The target is a bacterial DUF5655 domain-containing protein.

Target sequence: MPTASNKMIGDFSGKPASAAMYTAIESYVMSLGAVTKHLTAQVSFSVNRKFLWVWAYEKTADGTLFLNVRLDRSMEDPHFHRVDQVSANRWNHHVVVKTMEAAESGWLRDLIRAGHEFAAQ

Starting nanobody, numbered sequentially along the chain: QVQLQESGGGLVQAGGSLRLSCAASGSVSSINVYGWYRQAPGKLRELVAAIIWFGLTNYADSVKGRFTISRDNAKNTVYLQMNSLKAEDTAVYYCNAEYISDDDSFEYWGQGTQVTVSS

Folding the sequences together gives this model.
Amino acid sequence: MPTASNKMIGDFSGKPASAAMYTAIESYVMSLGAVTKHLTAQVSFSVNRKFLWVWAYEKTADGTLFLNVRLDRSMEDPHFHRVDQVSANRWNHHVVVKTMEAAESGWLRDLIRAGHEFAAQ
Amino acid sequence: QVQLQESGGGLVQAGGSLRLSCAASGSVSSINVYGWYRQAPGKLRELVAAIIWFGLTNYADSVKGRFTISRDNAKNTVYLQMNSLKAEDTAVYYCNAEYISDDDSFEYWGQGTQVTVSS
């Protein structure tokens, strides 16, 4: 288990709802296989490359969690708060999760699985 | 590198209003979130308000309904509108900015501006 950074510990401090949502997302991501977890300024996950970043800001209320899923294509969906092309064939898809239902949703899991498939190539 | 400069502090009577400004300069296009913190003598620094790049805000319970955080992207300036001020709002107010991208995180602080609320 990688050691959590001081920043990550501070950003989740006093945020039990965000931590619960994080744990549900982590559990799903790790079940997909061949996944490595990284603890830097954000929690990130990789197979052959990084595909998912998860974080909270110290300044945001409990019950808010931020995700970025990287794919080799852009997707259009009302759930995204922002989609950015970061290189010729890489797009970041930003999602804000505010409920456990969203954290465990089929839609989010399908997105994370797509990221995992991209990262396994 | 980001520099933050607060202004607008001062002495105001209880019930009055004050607007703080935080001008950001340097590599400001990357900032994800701005915040205002405050610290009264003998107390820990506490979050007052925050605003993130797409407009989501957060407020301390003690200031909800009285304080409003806002951002002017063209001027790279964050504001704290403080209405219905109370003696317990007396503190040094600090602007804070945070950038998070992939594996990097940077946090920047202003030097603070004094707000004093008299009865």

All structures and binding effects described here are computed predictions, and none has been checked by experiment.

## Design 1: position 33

Changing valine 33 to leucine in CDR1 lowers predicted affinity. Both side chains rest against the target's Tyr57 and Lys59, so the contacts do not explain the loss. The longer leucine may fit this space less well. The starting nanobody remains the best design so far.

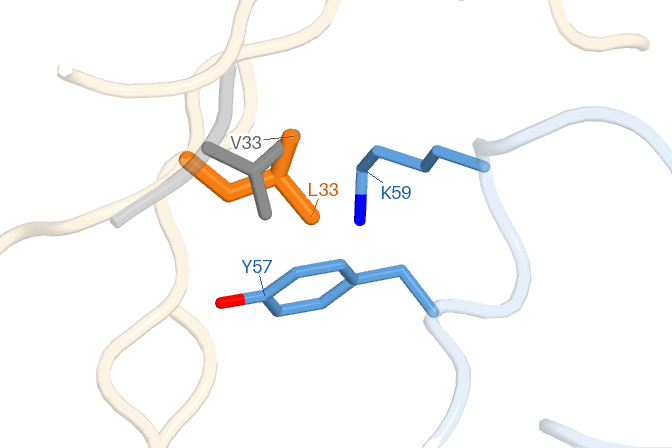
Valine 33 to leucine beside the target's Tyr57 and Lys59, with the old side chain gray, the new one orange and target residues blue. Each close-up shows one of several predicted models, with close polar atoms joined by dashes; the discussion ignores those that don't recur across predictions.

## Design 2: position 53

With tryptophan 53 to lysine in CDR2, computed binding goes down. The tryptophan lies against the target's His81 and Arg82, whereas lysine finds no stable partner. The pose shifts, and the binder's Phe54 leaves the target's Phe66 and Val96 for Arg82. A broad aromatic ring probably suits this surface better than a flexible, positive chain. Tryptophan is kept.

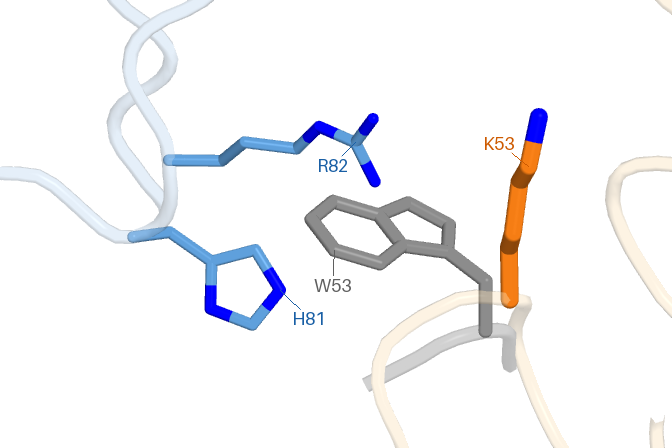
Tryptophan 53 to lysine, with the target's His81 and Arg82.

## Design 3: position 35

The substitution of glycine 35 to glutamate in CDR1 has a strongly negative predicted effect. Glycine only grazes the target's Lys59. Although glutamate could in principle pair with that lysine, the variant has no reliably modelled binding pose, which suggests too little room for a side chain. Glycine stays.

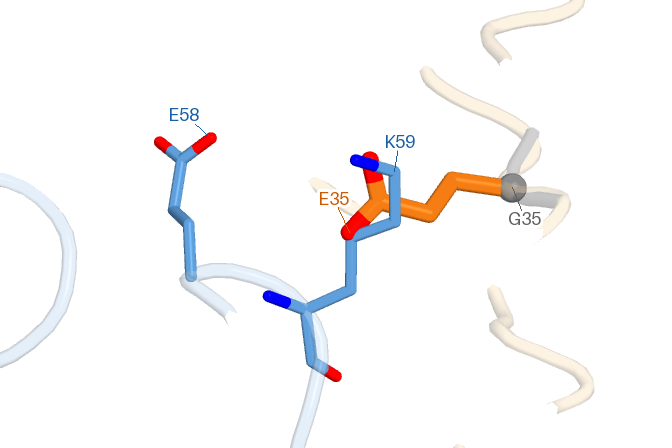
Glycine 35 to glutamate, laid onto the earlier pose, with the target's Glu58 and Lys59.

## Design 4: position 58

Changing asparagine 58 to phenylalanine in CDR2 is expected to give a much weaker binder. Asparagine hydrogen-bonds to the backbone of the target's Lys59 and sits against Thr60 and Ala61. A phenyl ring cannot make that bond and may crowd the loop. The variant cannot be placed on the target with confidence and is set aside.

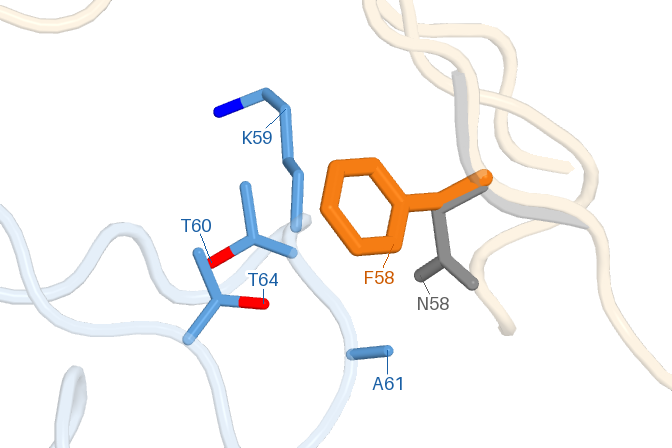
Asparagine 58 to phenylalanine, laid onto the earlier pose, with the target's Lys59, Thr60, Ala61 and Thr64.

## Design 5: position 103

Aspartate 103 to serine in CDR3 leaves predicted affinity about the same. Serine gives up a hydrogen bond to the target's Thr40 and a salt bridge to Lys50, and only brushes Thr40 and Ala41. The binder's Asp102 also loses its bonds to target Gln42 and Arg70. New contacts may compensate: binder Asp102 bonds to target Thr40, and binder Leu56 and Ile100 meet target Phe66 and Ala41, respectively. The substitution is not adopted.

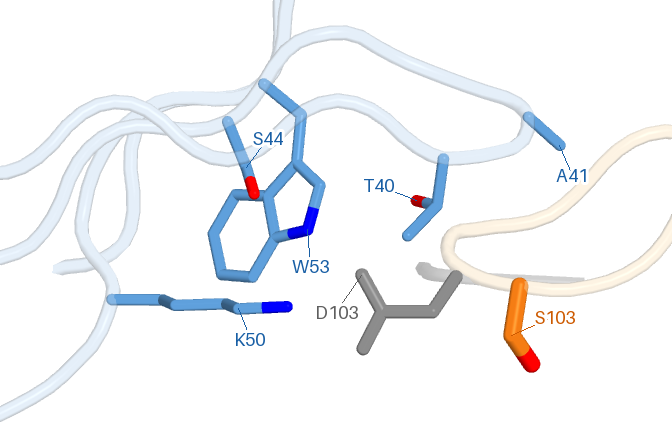
Aspartate 103 to serine, with the target's Thr40, Ala41 and Lys50.

## Design 6: position 58

After asparagine 58 to arginine, the modelled interaction gets much weaker. No dependable pose emerges, so the new contacts are unknown. Arginine can donate hydrogen bonds but, like phenylalanine, is much larger than asparagine. Reaching the backbone of the target's Lys59 appears to require a compact polar group, and asparagine is retained.

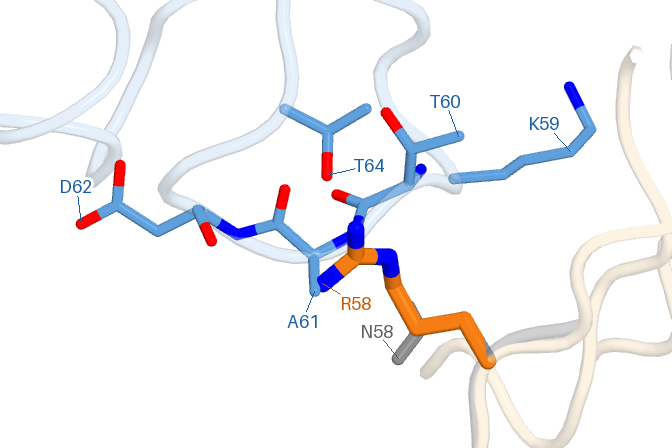
Asparagine 58 to arginine, laid onto the earlier pose, with the target's loop residues Lys59 to Asp62 and Thr64.

## Design 7: position 102

Computed binding goes down with aspartate 102 to threonine in CDR3. Aspartate forms a salt bridge with the target's Arg70 and a backbone hydrogen bond to Gln42, while threonine simply leans on the target's Trp53. The binder's Ser101 takes over the bond to Gln42, but its Asp103 loses hold of target Thr40. The missing charge pair is a likely cause, and aspartate stays.

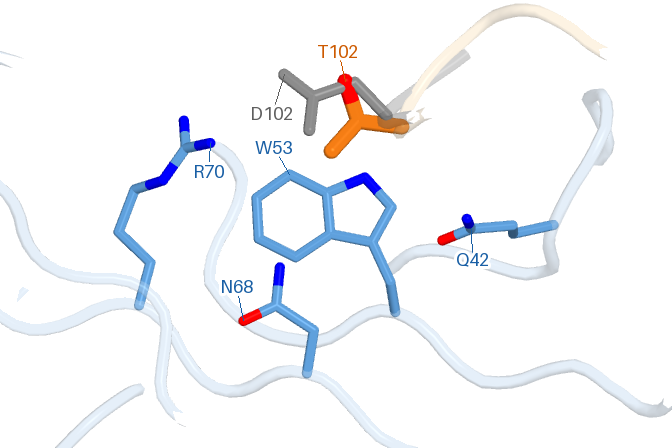
Aspartate 102 to threonine, with the target's Gln42, Trp53, Asn68 and Arg70.

## Design 8: position 35

For glycine 35 to tyrosine, predicted affinity falls sharply. A large ring replaces a residue that scarcely reaches the target's Lys59, and the binder's placement becomes uncertain. Since glutamate behaves similarly, bulk is a likelier problem than charge. The design is discarded.

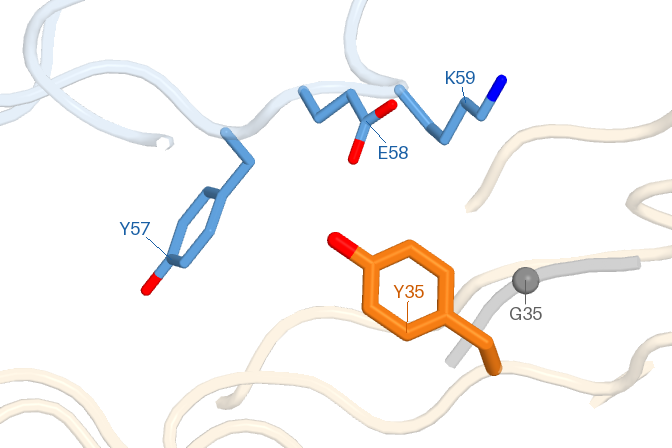
Glycine 35 to tyrosine, with the target's Tyr57, Glu58 and Lys59.

## Design 9: position 102

The predicted effect of aspartate 102 to arginine is negative. Arginine touches the target's Trp53 and makes a backbone hydrogen bond to Thr40, but it puts a positive charge near Arg70, where there was a salt bridge. The binder's Asp103 again lets go of target Thr40. Together with threonine, this suggests a preference for an acid here. The starting nanobody is still the best design so far.

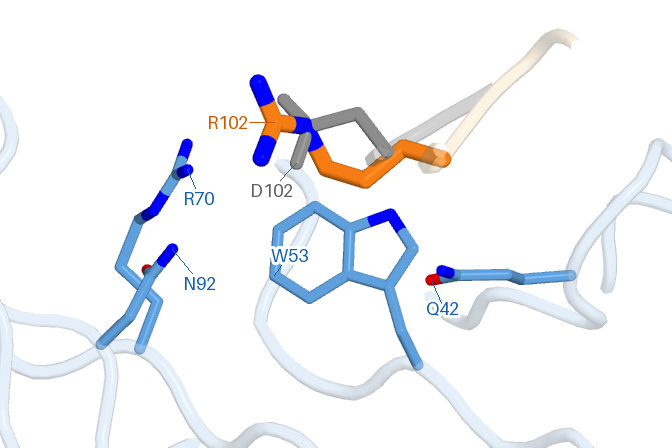
Aspartate 102 to arginine, with the target's Gln42, Trp53, Arg70 and Asn92.

## Design 10: position 105

With serine 105 to arginine in CDR3, predicted affinity rises. Serine touches only the target's Lys7. Arginine keeps that contact, reaches Ala41, forms a salt bridge with Asp11 and hydrogen-bonds to the backbone of Ala56. Its length and charged tip seem to gain more than the nearby positive charge of Lys7 costs. This becomes the best design so far.

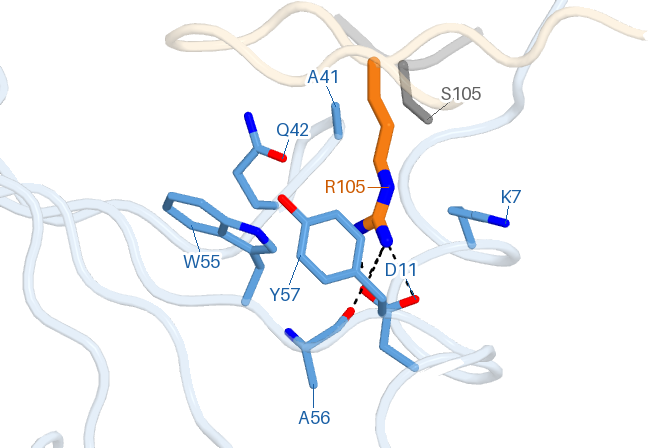
Serine 105 to arginine, with target residues including Lys7, Asp11, Ala41 and Ala56.

## Design 11: position 100

Adding isoleucine 100 to alanine in CDR3 makes the modelled interaction stronger. Isoleucine lies against the target's Trp55 and Tyr57; alanine touches Gln42 and Trp55 and makes a backbone hydrogen bond to Tyr57. The binder's Asn32 and Asp103 gain hydrogen bonds to target Tyr57 and Trp53, respectively, although CDR2 loses some packing. The smaller residue may let CDR3 settle closer. Ala100 is carried forward with Arg105.

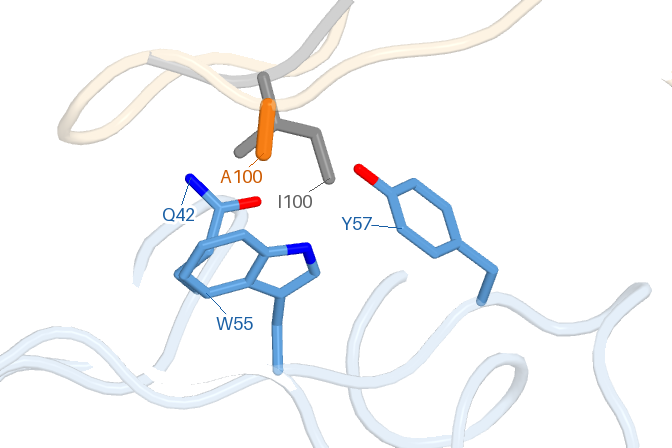
Isoleucine 100 to alanine, with the target's Gln42, Trp55 and Tyr57.

## Design 12: position 98

Glutamate 98 to aspartate in CDR3 sends computed binding far down. Glutamate forms salt bridges with the target's Lys7 and Lys59 and rests on Tyr57. The variant adopts a different pose, in which aspartate bonds to the target's Thr40, Trp53 and Lys50 instead. The charge is unchanged, so the shorter side chain probably cannot reach its original partners. Glutamate is kept.

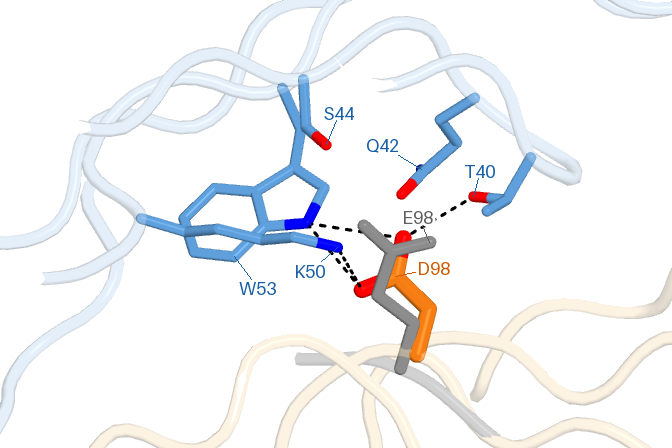
Aspartate replacing glutamate 98, with the old binder laid onto the new pose beside the target's Thr40, Lys50 and Trp53.

## Design 13: position 52

The design with isoleucine 52 to phenylalanine in CDR2 is expected to be a far weaker binder. The ring keeps isoleucine's contacts with the target's Thr60 and Phe66 and adds Tyr57, but the pose shifts. The binder's Asn32 separates from target Tyr57, and its Trp53 from target His81. The extra bulk seems to displace its neighbours, so isoleucine stays.

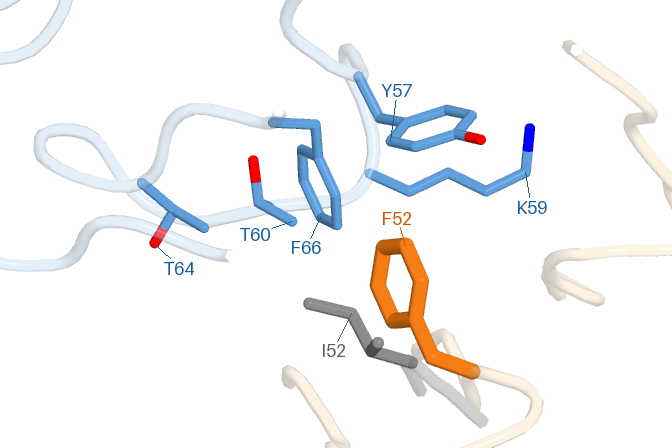
Isoleucine 52 to phenylalanine, with the target's Tyr57, Thr60 and Phe66.

## Design 14: position 35

Predicted affinity falls steeply with glycine 35 to leucine. Glycine's faint contact with the target's Lys59 gives way to a complex with no well-defined arrangement. Acidic, aromatic and aliphatic replacements all fare alike, consistent with a need for open space beside that lysine. The substitution is dropped.

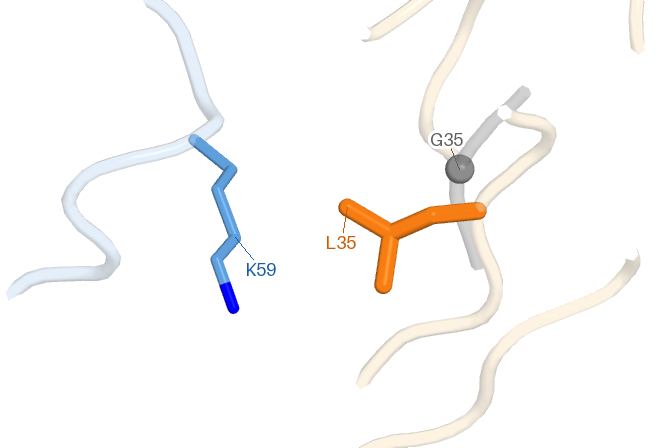
Glycine 35 to leucine, with the target's Lys59.

## Design 15: position 99

Tyrosine 99 to proline in CDR3 greatly weakens the modelled interaction and leaves the pose unresolved. Tyrosine hardly contacts the target's Tyr57, so direct contacts do not account for the loss. Proline restricts the backbone and lacks an amide hydrogen, which may distort the loop between the binder's Glu98 and Ala100. Tyrosine is retained.

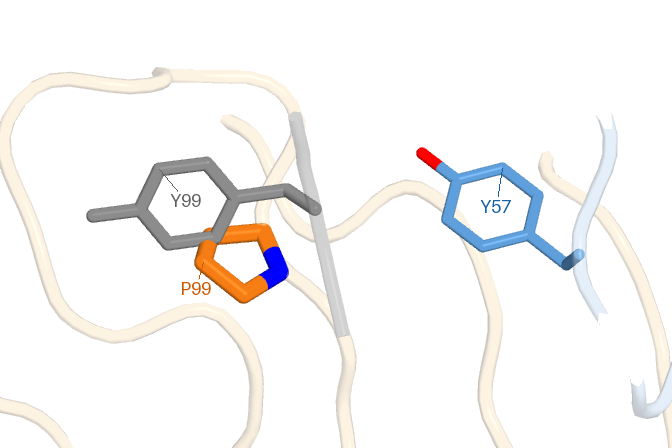
Tyrosine 99 to proline, laid onto the earlier pose, with the target's Tyr57.

## Design 16: position 33

The predicted effect of valine 33 to threonine is large and negative. Valine fits against the target's Tyr57 and Lys59. Threonine has nearly the same shape but swaps a methyl group for a hydroxyl, and no trustworthy pose results. With the leucine result, this suggests that the position needs a side chain that is both small and nonpolar. Valine stays.

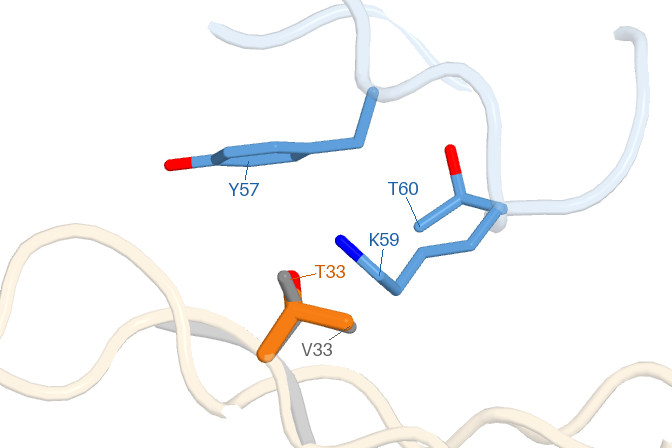
Valine 33 to threonine, laid onto the earlier pose, with the target's Tyr57, Lys59 and Thr60.

## Design 17: position 32

Computed binding goes up with asparagine 32 to aspartate in CDR1. Aspartate preserves the hydrogen bond and packing with the target's Tyr57, and adds contact with Phe66 and a salt bridge to Arg82. The binder's Val33 also reaches target Thr60. The likely benefit is a complementary charge with almost no change in size. Asp32 joins Ala100 and Arg105 in the best design so far.

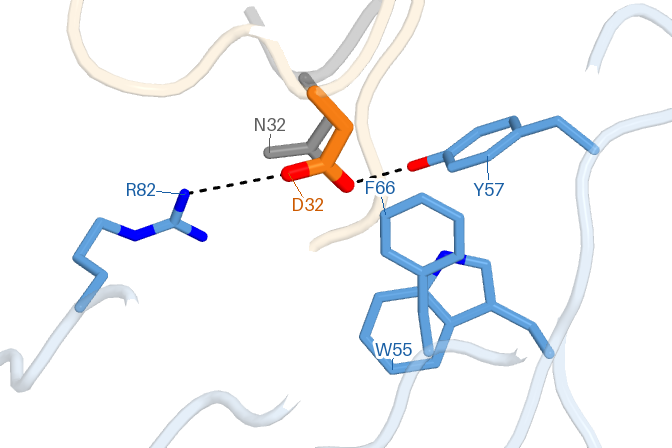
Asparagine 32 to aspartate, with the target's Trp55, Tyr57, Phe66 and Arg82.

## Design 18: position 103

On this background, aspartate 103 to serine lowers predicted affinity. Aspartate here hydrogen-bonds to the target's Thr40 and Trp53, links backbone to backbone with Ala41 and forms a salt bridge with Lys50. Serine keeps only the bond to Trp53, and other CDR3 contacts lapse, including the salt bridge from binder Glu107 to target Lys59. The same substitution is neutral in design 5, perhaps because aspartate has less to lose there and new contacts compensate. It is not adopted.

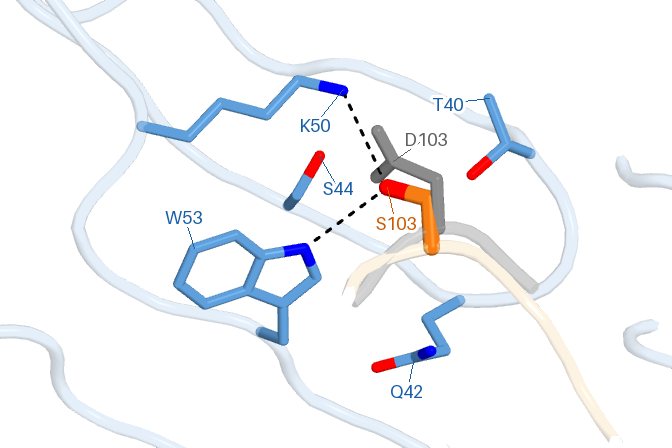
Aspartate 103 to serine, with the target's Thr40, Lys50 and Trp53.

## The final design and the target's preferences

Design 17 is the best overall, combining serine 105 to arginine, isoleucine 100 to alanine and asparagine 32 to aspartate. It has a confidently modelled interface and is expected to be a much stronger binder than the starting nanobody.

Final sequence: QVQLQESGGGLVQAGGSLRLSCAASGSVSSIDVYGWYRQAPGKLRELVAAIIWFGLTNYADSVKGRFTISRDNAKNTVYLQMNSLKAEDTAVYYCNAEYASDDDRFEYWGQGTQVTVSS

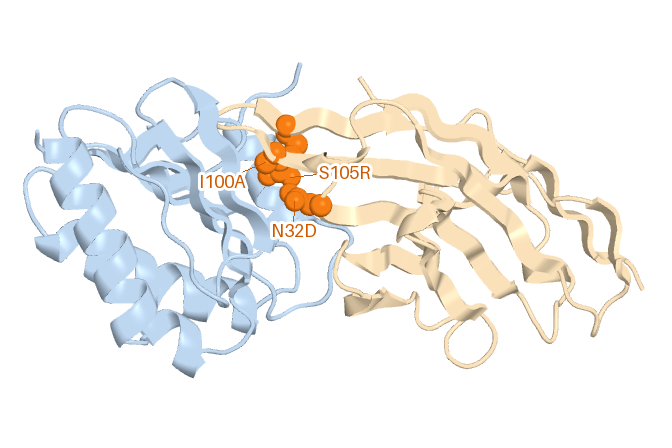
The final complex, with the target pale blue, the binder pale orange and the side chains that differ from the start as orange spheres.

The predictions favor a close fit around the target's Tyr57 and Lys59. On the binder, this means a small nonpolar valine at 33, glycine at 35, isoleucine at 52, asparagine at 58 to bond with the target's backbone, and alanine at 100. The binder's Tyr37, Leu47, Ala50 and Asn96 also surround Lys59, though no design varies them. At the target's His81, the predictions prefer the binder's aromatic Trp53 to lysine.

They also favor matched charges of suitable length. The binder's Asp32 pairs with target Arg82, its Glu98 with Lys7 and Lys59, its Asp102 with Arg70, and its Asp103 with Lys50, while its Arg105 reaches the target's Asp11. The changes to avoid, on these predictions, are added bulk at binder positions 33, 35, 52 and 58, polarity at 33, a shorter acid at 98, proline at 99, and loss of the negative charge at 102 or, in the final design, at 103.